# Substitutions in a nanobody against a stress-response A/B barrel protein

The surface this nanobody covers is part helix and part strand. The helices present phenylalanines, an alanine and a histidine among polar and charged side chains, while a neighboring strand offers backbone hydrogen bonds. The target is a stress-response A/B barrel domain-containing protein from Actinomycetes, and the sequence used may be just one domain of it.

Target sequence: MITHIALFKLKDGIERSSPSVVEAEKFARAVGSHVPELVDWRVGWNMVDRDISYDFAVIGVLPDLAALEKYQANAFHQESVQKWREISDWVVADLEDS

Starting nanobody (VHH, 125 residues): QVQLVESGGGVVQPGRSLRLSCAASGSTDSIDAMGWYRQAPGKQRELVASIIIGIDYINYADSVKGRFTISRDNSKNTMYLQMNSLKPEDTAVYYCYATVEYDDSSRPNYIRTYWGQGTQVTVSS

Backbone model:
């Protein structure tokens, strides 16, 4: 099992309520049903504001590296990534679970 | 909770049409997306078509573009899949799905997918 984590920080001047962010969030929510390899899918906005905080997070669980490659190559997921690229910067981590 | 009931499957000859329906009930106001998956014997399930609620986005698999049309009647909480020019390779069990934010205080922000029981579509001469 692999736990995929992405943390997004909205670019300067972009508000959470803007139409582009609302659209990007709806795409991110739908990734869970558009990538059949995903075992679990969780998304959410940051609720604790610290200097090191990011704004939005996604967490996906995949069975193995082959599934992670299919997730990365998935056309709907890539469209979601394009929406987020317009409004944010992000970092990723992939953890091995036993 | 969301419950989904499919109907409209059957056996048809190649080139004919079918219309699938998916009636949603329960907490339908919280649905983020709806769509159809299909699974043929011995194959992995595949996404056929989807709608993201609240934005103007409809997605189709390349294999069905131009032949299938997904639509939704909000007044009846019902989604449809119009399947035209059916081919033998369209033979599968078709599953309606809907995604909602899981409202369980122990698992906040989880996205949950609800599935129907499936309806068989068979295209054969």
């Amino acid at each position: 099992m692999i736990t995929h984590i992405a943390l997004f920080k909205l670019k300067d001047g972009i508000e959470r309520s803007s139409p582009s962010v609302v659209e990007a969030e709806k795409f991110a929510r739908a990734v869970g049903s558009h990538v059949p390899e995903l075992v679990d899918w969780r998304v959410g906005w940051n609720m604790v504001d610290r200097d090191i905080s990011y704004d939005f997070a996604v967490i996906g669980v995949l069975p193995d590296l082959a599934a992670l490659e299919k997730y990365q190559a998935n056309a709907f997921h890539q469209e979601s990534v394009q929406k987020w690229r317009e409004i944010s910067d992000w970092v990723v981590a992939d953890l091995e679970d036993s | 909770q969301v419950q989904l009931v499919e109907s409209g499957g059957g056996v048809v000859q190649p080139g004919r049409s079918l219309r699938l329906s998916c009636a949603a009930s329960g907490s339908t106001d919280s649905i983020d997306a709806m769509g159809w998956y299909r699974q043929a014997p011995g194959k992995q399930r595949e996404l056929v078509a989807s709608i993201i609620i609240g934005i103007d986005y409809i997605n189709y698999a390349d294999s069905v573009k131009g032949r299938f049309t997904i639509s939704r009647d909000n007044s009846k909480n019902t989604m449809y899949l119009q399947m035209n020019s059916l081919k033998p390779e369209d033979t599968a069990v078709y599953y309606c799905y809907a995604t909602v934010e899981y409202d369980d205080s122990s698992r906040p922000n989880y996205i949950r997918t609800y599935w129907g029981q499936g309806t068989q579509v068979t295209v054969s001469s």

All the structures and binding effects here are computed, not measured. Numbering runs sequentially along each chain and follows no antibody scheme.

In the starting model, the binder's CDR2 lies against target F27, A30, H34 and F76. CDR3 runs along the target strand from D40 to V43, and acidic residues in CDR1 and CDR3 meet target R29. Each mutant is built on and compared with the current lead, meaning the best design so far.

## Y to F at position 110

Binder Y110, in CDR3, rests against target R42. Removing its hydroxyl doesn't appreciably change predicted binding. F110 keeps the contact, which suggests that the ring is enough here. The starting design remains the current lead.

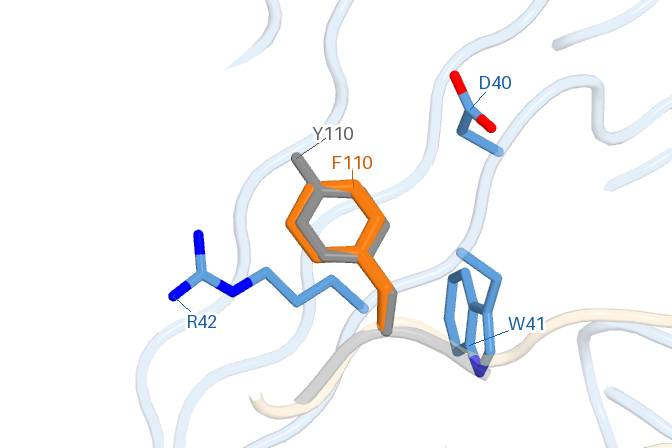
Y to F at position 110, with the old side chain in gray, the new one in orange, and target D40, W41 and R42 in blue. Dashes in these pictures mark polar contacts in a single prediction; a bond that most other predictions lack is treated as absent in the text.

## N to S at position 109

Binder N109, also in CDR3, makes a backbone-to-backbone hydrogen bond with target V43 and sits against V43 and G44. With serine, predicted affinity is far lower than the current lead's.

The mutant has no reliable modelled placement. Serine could make the same backbone bond in principle, so the cost may come from reduced packing or a change in the loop's preferred shape. N109 stays.

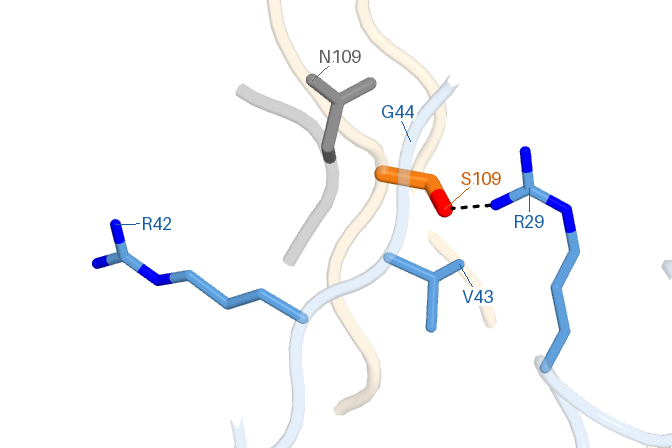
N to S at position 109, with target R29, R42, V43 and G44.

## I to E at position 52

Binder I52, in CDR2, nestles against target F27, A30 and F76. The predicted effect of glutamate on binding is strongly negative.

No trustworthy bound arrangement emerges. The likely problem is that a carboxylate must shed water to enter this hydrophobic patch, whose side chains offer it no polar partner. I52 is kept.

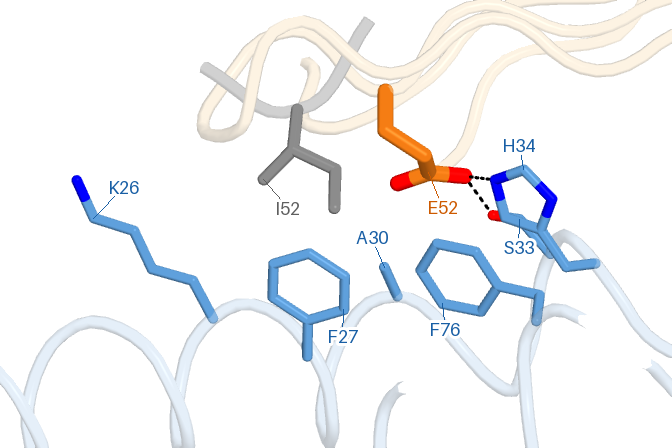
I to E at position 52, with target residues including F27, A30 and F76.

## S to N at position 50 and N to H at position 109

Binder S50, in CDR2, touches and hydrogen-bonds to target H34, while binder N109 pairs with the backbone of target V43. Against the current lead, the computed outcome for these substitutions is a large loss.

The complex is too uncertain to read contacts from. Asparagine might crowd target H34, or histidine might sit poorly beside the strand, but their effects can't be separated. Neither is carried forward.

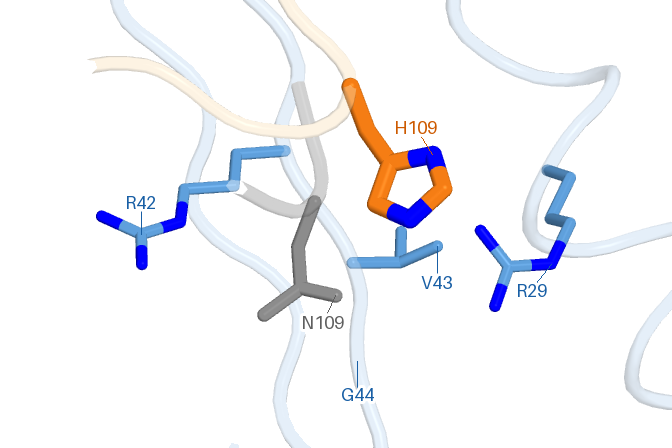
N to H at position 109, with target R29, R42, V43 and G44.

## D to E at position 32 and E to L at position 101

Let's talk about the acids facing target R29. Binder D32 in CDR1 and E101 in CDR3 each form a salt bridge with it, and E101 also lies against it. Substituting them together is predicted to hurt binding.

The mutant can't be placed with confidence. Lengthening one acid while removing the other may leave the arginine poorly paired, though neither substitution can be blamed individually. The current lead is unchanged.

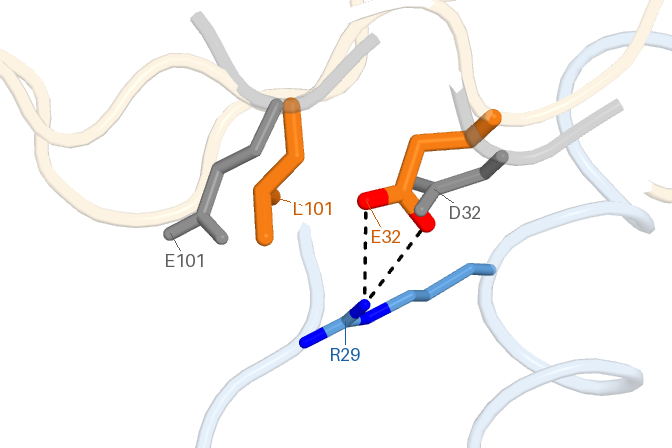
D to E at position 32 and E to L at position 101, with target R29.

## I to V at position 52

Valine shortens binder I52 by one carbon where it meets target F27, A30 and F76. Predicted affinity comes out far below the current lead's.

There is no dependable structure for this mutant. Since valine and glutamate both fare badly, the patch probably needs a side chain that is hydrophobic and also long enough to fill it. I52 stays.

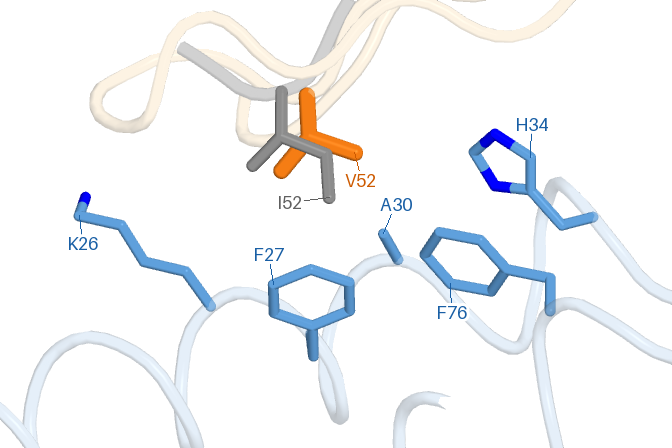
I to V at position 52, with target K26, F27, A30, H34 and F76.

## A to V at position 33 and E to L at position 101

Binder A33, in CDR1, only grazes target A30, and binder E101 has its salt bridge with target R29. The combined effect of these substitutions on predicted binding is positive.

V33 now sits properly against target A30, while L101 gives up the salt bridge and just brushes target R29 and V43. Elsewhere, binder N59 gains contact with target H34, and binder I111 loses contact with target V43. Better filling beside target A30 is a plausible reason, but neither substitution is tested alone. The result does show that the E101 salt bridge is dispensable in this setting. Both substitutions enter the current lead.

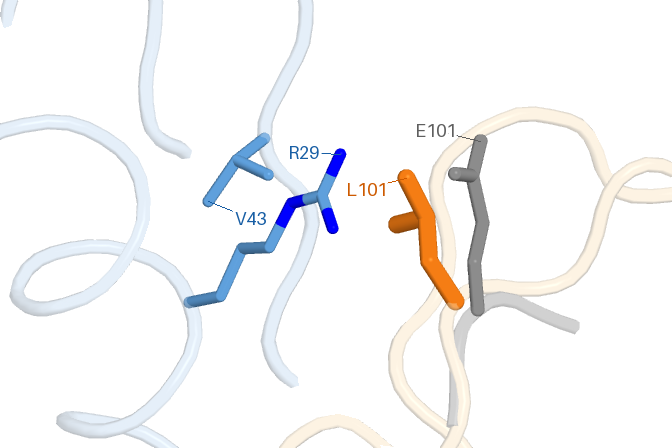
E to L at position 101, with target R29 and V43.

## Y to L at position 97

Binder Y97, at the base of CDR3, leans on target S33. Relative to the current lead, the predicted outcome for leucine is a wash.

L97 hardly reaches that serine. Binder D32 gains a salt bridge with target K26, while binder N59 loses its contact with target H34, so small changes may be cancelling out. Y97 is retained.

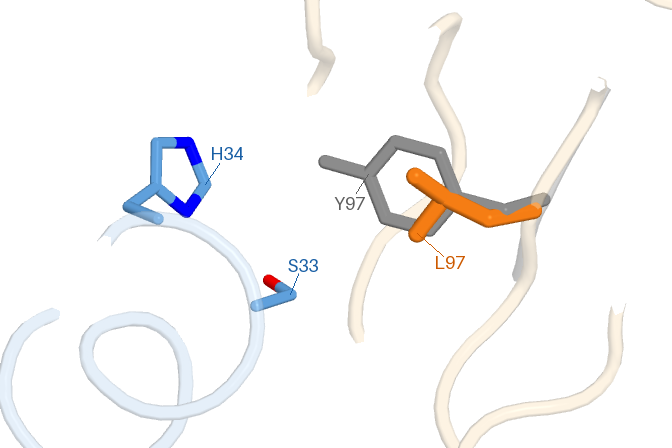
Y to L at position 97, with target S33 and H34.

## T to V at position 113

Consider binder T113, a CDR3 residue with no persistent target contact. Swapping its hydroxyl for a methyl leaves predicted binding about where it was. V113 makes no lasting contact either, perhaps because it reaches no farther than threonine. The substitution is not kept.

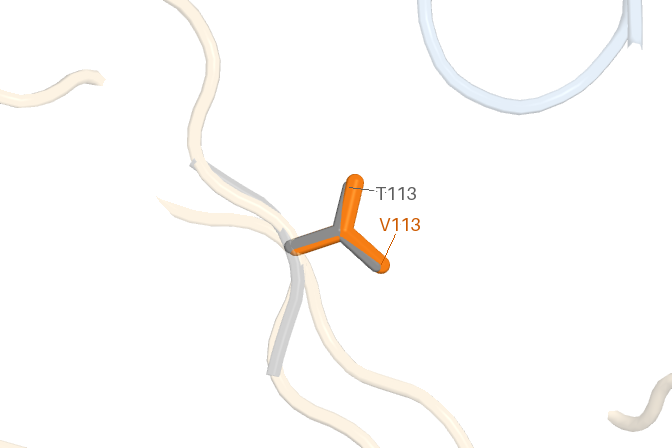
T to V at position 113, with no target residue near enough to draw.

## V to R at position 33 and I to R at position 111

Binder V33 touches target A30. Binder I111, in CDR3, lies against target R29 and W41 and shares a backbone hydrogen bond with W41. With arginine at both positions, predicted affinity is far lower than the current lead's.

No convincing complex results. Each substitution puts a long, positive side chain in place of compact hydrophobic packing, so crowding or repulsion from target R29 could be responsible. Their shares are unknown, and both are dropped.

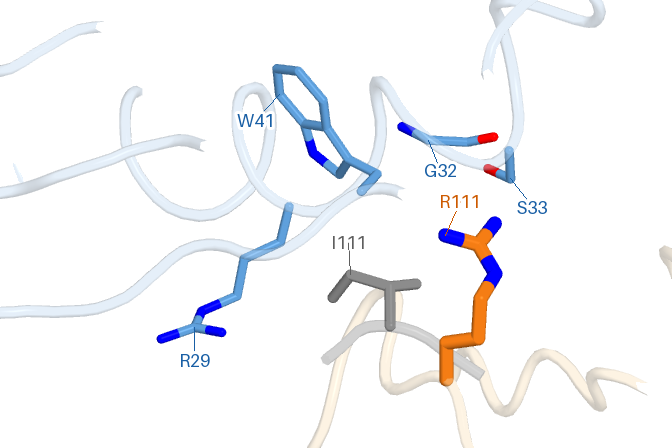
I to R at position 111, with target R29, G32, S33 and W41.

## N to Y at position 109

This puts an aromatic ring where binder N109 meets target V43 and G44. The computed effect on binding is neutral.

Y109 preserves that packing and the backbone bond to V43, and binder D32 picks up a salt bridge with target K26. Asparagine itself is therefore not required. Tyrosine may supply packing that serine cannot, although the contacts don't settle this. The current lead keeps N109.

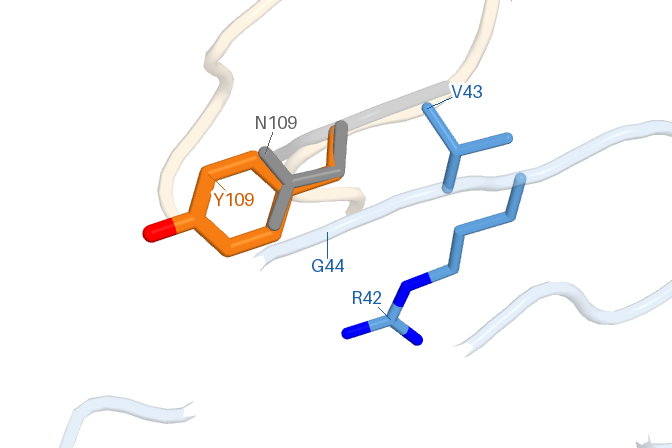
N to Y at position 109, with target R42, V43 and G44.

## I to Y at position 52 and Y to S at position 57

In the current lead, binder I52 contacts target K26, F27, A30 and F76. Its CDR2 neighbor Y57 lies against target F27, F76 and E79 and hydrogen-bonds to E79. The predicted binding outcome for the pair is a large loss.

The mutant's position on the target is uncertain. Tyrosine may overfill position 52, while serine at 57 would give up the ring covering the target's phenylalanines. Either could account for the result, and neither is kept.

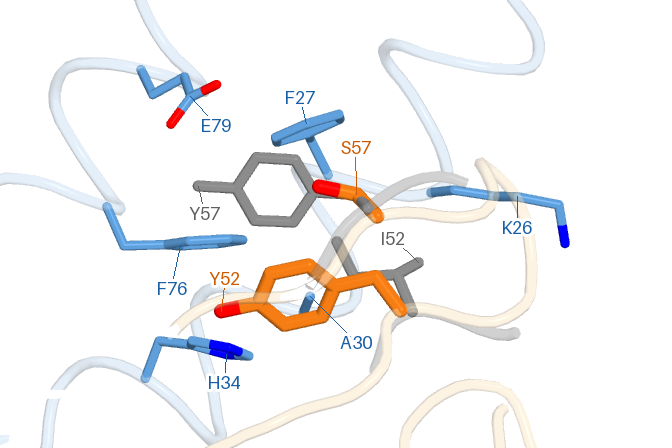
I to Y at position 52 and Y to S at position 57, laid onto the earlier design's pose, with target residues including F27, A30, F76 and E79.

## Y to E at position 102

Let's turn to binder Y102, in CDR3, which has no consistent contact with the target. Glutamate here is predicted to help binding.

E102 has no consistent contact either, and binder N109 loses its packing against target G44, so the contacts don't explain the gain. An effect on loop shape or longer-range electrostatics is possible. E102 joins the current lead.

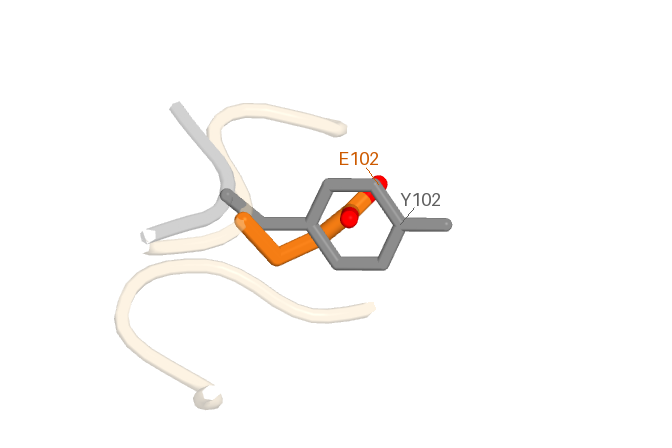
Y to E at position 102, with no target residue near enough to draw.

## T to I at position 113

Binder T113 still makes no stable target contact, and this substitution makes it larger and nonpolar. Predicted affinity is higher than the current lead's.

I113 now rests against target S33. Valine made no such contact and was neutral, so the extra reach probably matters more than losing the hydroxyl, though valine was tried before E102 was present. I113 is carried forward.

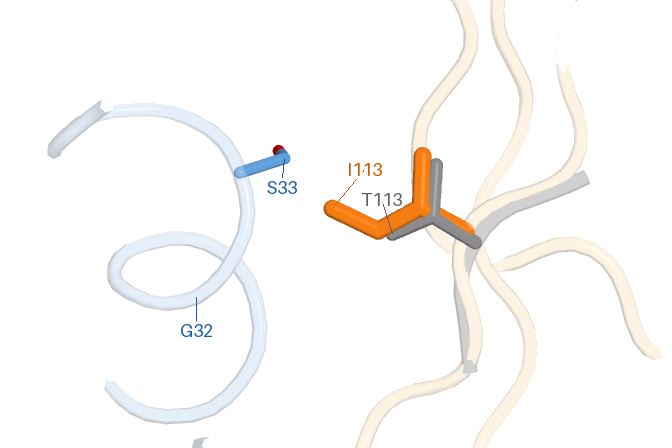
T to I at position 113, with target G32 and S33.

## M to V at position 34 and D to N at position 103

Neither binder M34 in CDR1 nor D103 in CDR3 engages the target steadily. The predicted effect of substituting both is neutral. V34 and N103 also lack lasting contacts, which may be why so little changes. The current lead stands.

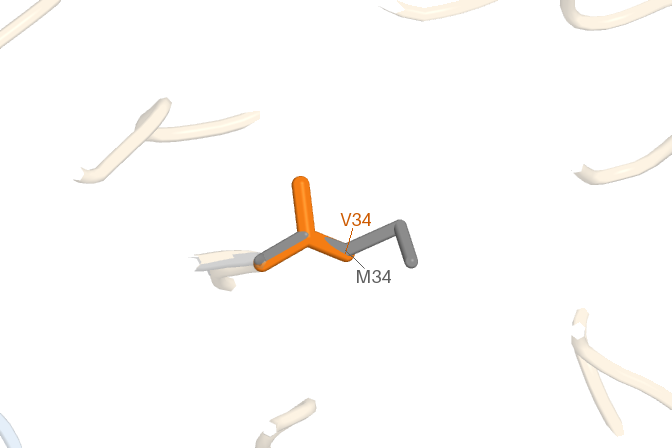
M to V at position 34, with no target residue near enough to draw.

## D to N at position 103 and D to T at position 104

These substitutions remove the charges from binder D103 and D104, CDR3 residues with no regular target partner. Compared with the current lead, the computed outcome is a wash. N103 and T104 find no partner either, suggesting that these charges matter little to the interface. Neither substitution is adopted.

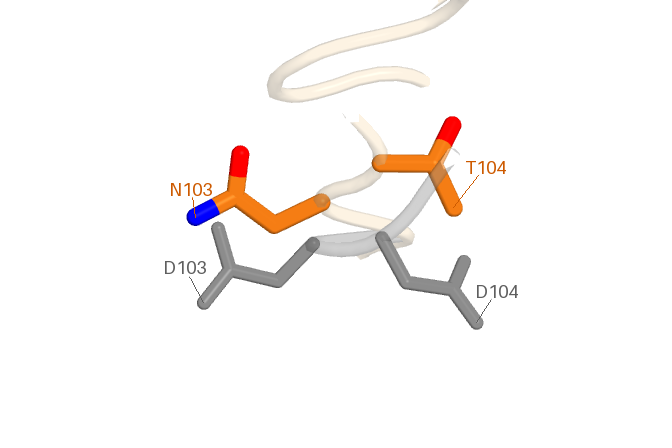
D to N at position 103 and D to T at position 104, with no target residue near enough to draw.

## The resulting design

The best design overall carries A to V at position 33, E to L at position 101, Y to E at position 102 and T to I at position 113. Its predicted binding is far better than the starting nanobody's, and its interface is modelled with confidence.

Final sequence: QVQLVESGGGVVQPGRSLRLSCAASGSTDSIDVMGWYRQAPGKQRELVASIIIGIDYINYADSVKGRFTISRDNSKNTMYLQMNSLKPEDTAVYYCYATVLEDDSSRPNYIRIYWGQGTQVTVSS

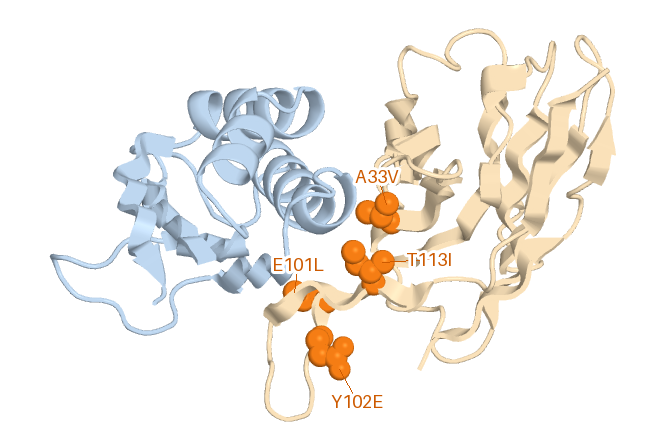
The whole final complex, with the target in pale blue, the binder in pale orange and the side chains that differ from the start as orange spheres.

## What this target wants from a binder

On the helices, the predictions favor closely fitted hydrophobic side chains. Binder I52 and Y57 cover target F27 and F76, I55 adds packing on target K26 and F27, and V33 meets target A30. Around them, binder S50 hydrogen-bonds to target H34, Y57 does the same with target E79, and Y97 and I113 sit against target S33.

Along the strand, they favor a CDR3 that keeps its backbone bonds, from binder P108, N109 and I111 to target R42, V43 and W41 respectively. Binder position 109 accepts asparagine or tyrosine, position 110 accepts tyrosine or phenylalanine, and R107 supplies a positive partner for target D40. Target R29 is met by a mix of chemistry, with a salt bridge from binder D32 and nonpolar packing from L101 and I111. Glutamate is preferred to tyrosine at binder position 102, for reasons that remain unclear.

The predictions argue against glutamate or valine at binder position 52 and serine at 109. They also disfavor the binder combinations N50 with H109, E32 with L101, R33 with R111, and Y52 with S57, though those warnings apply only to the pairs.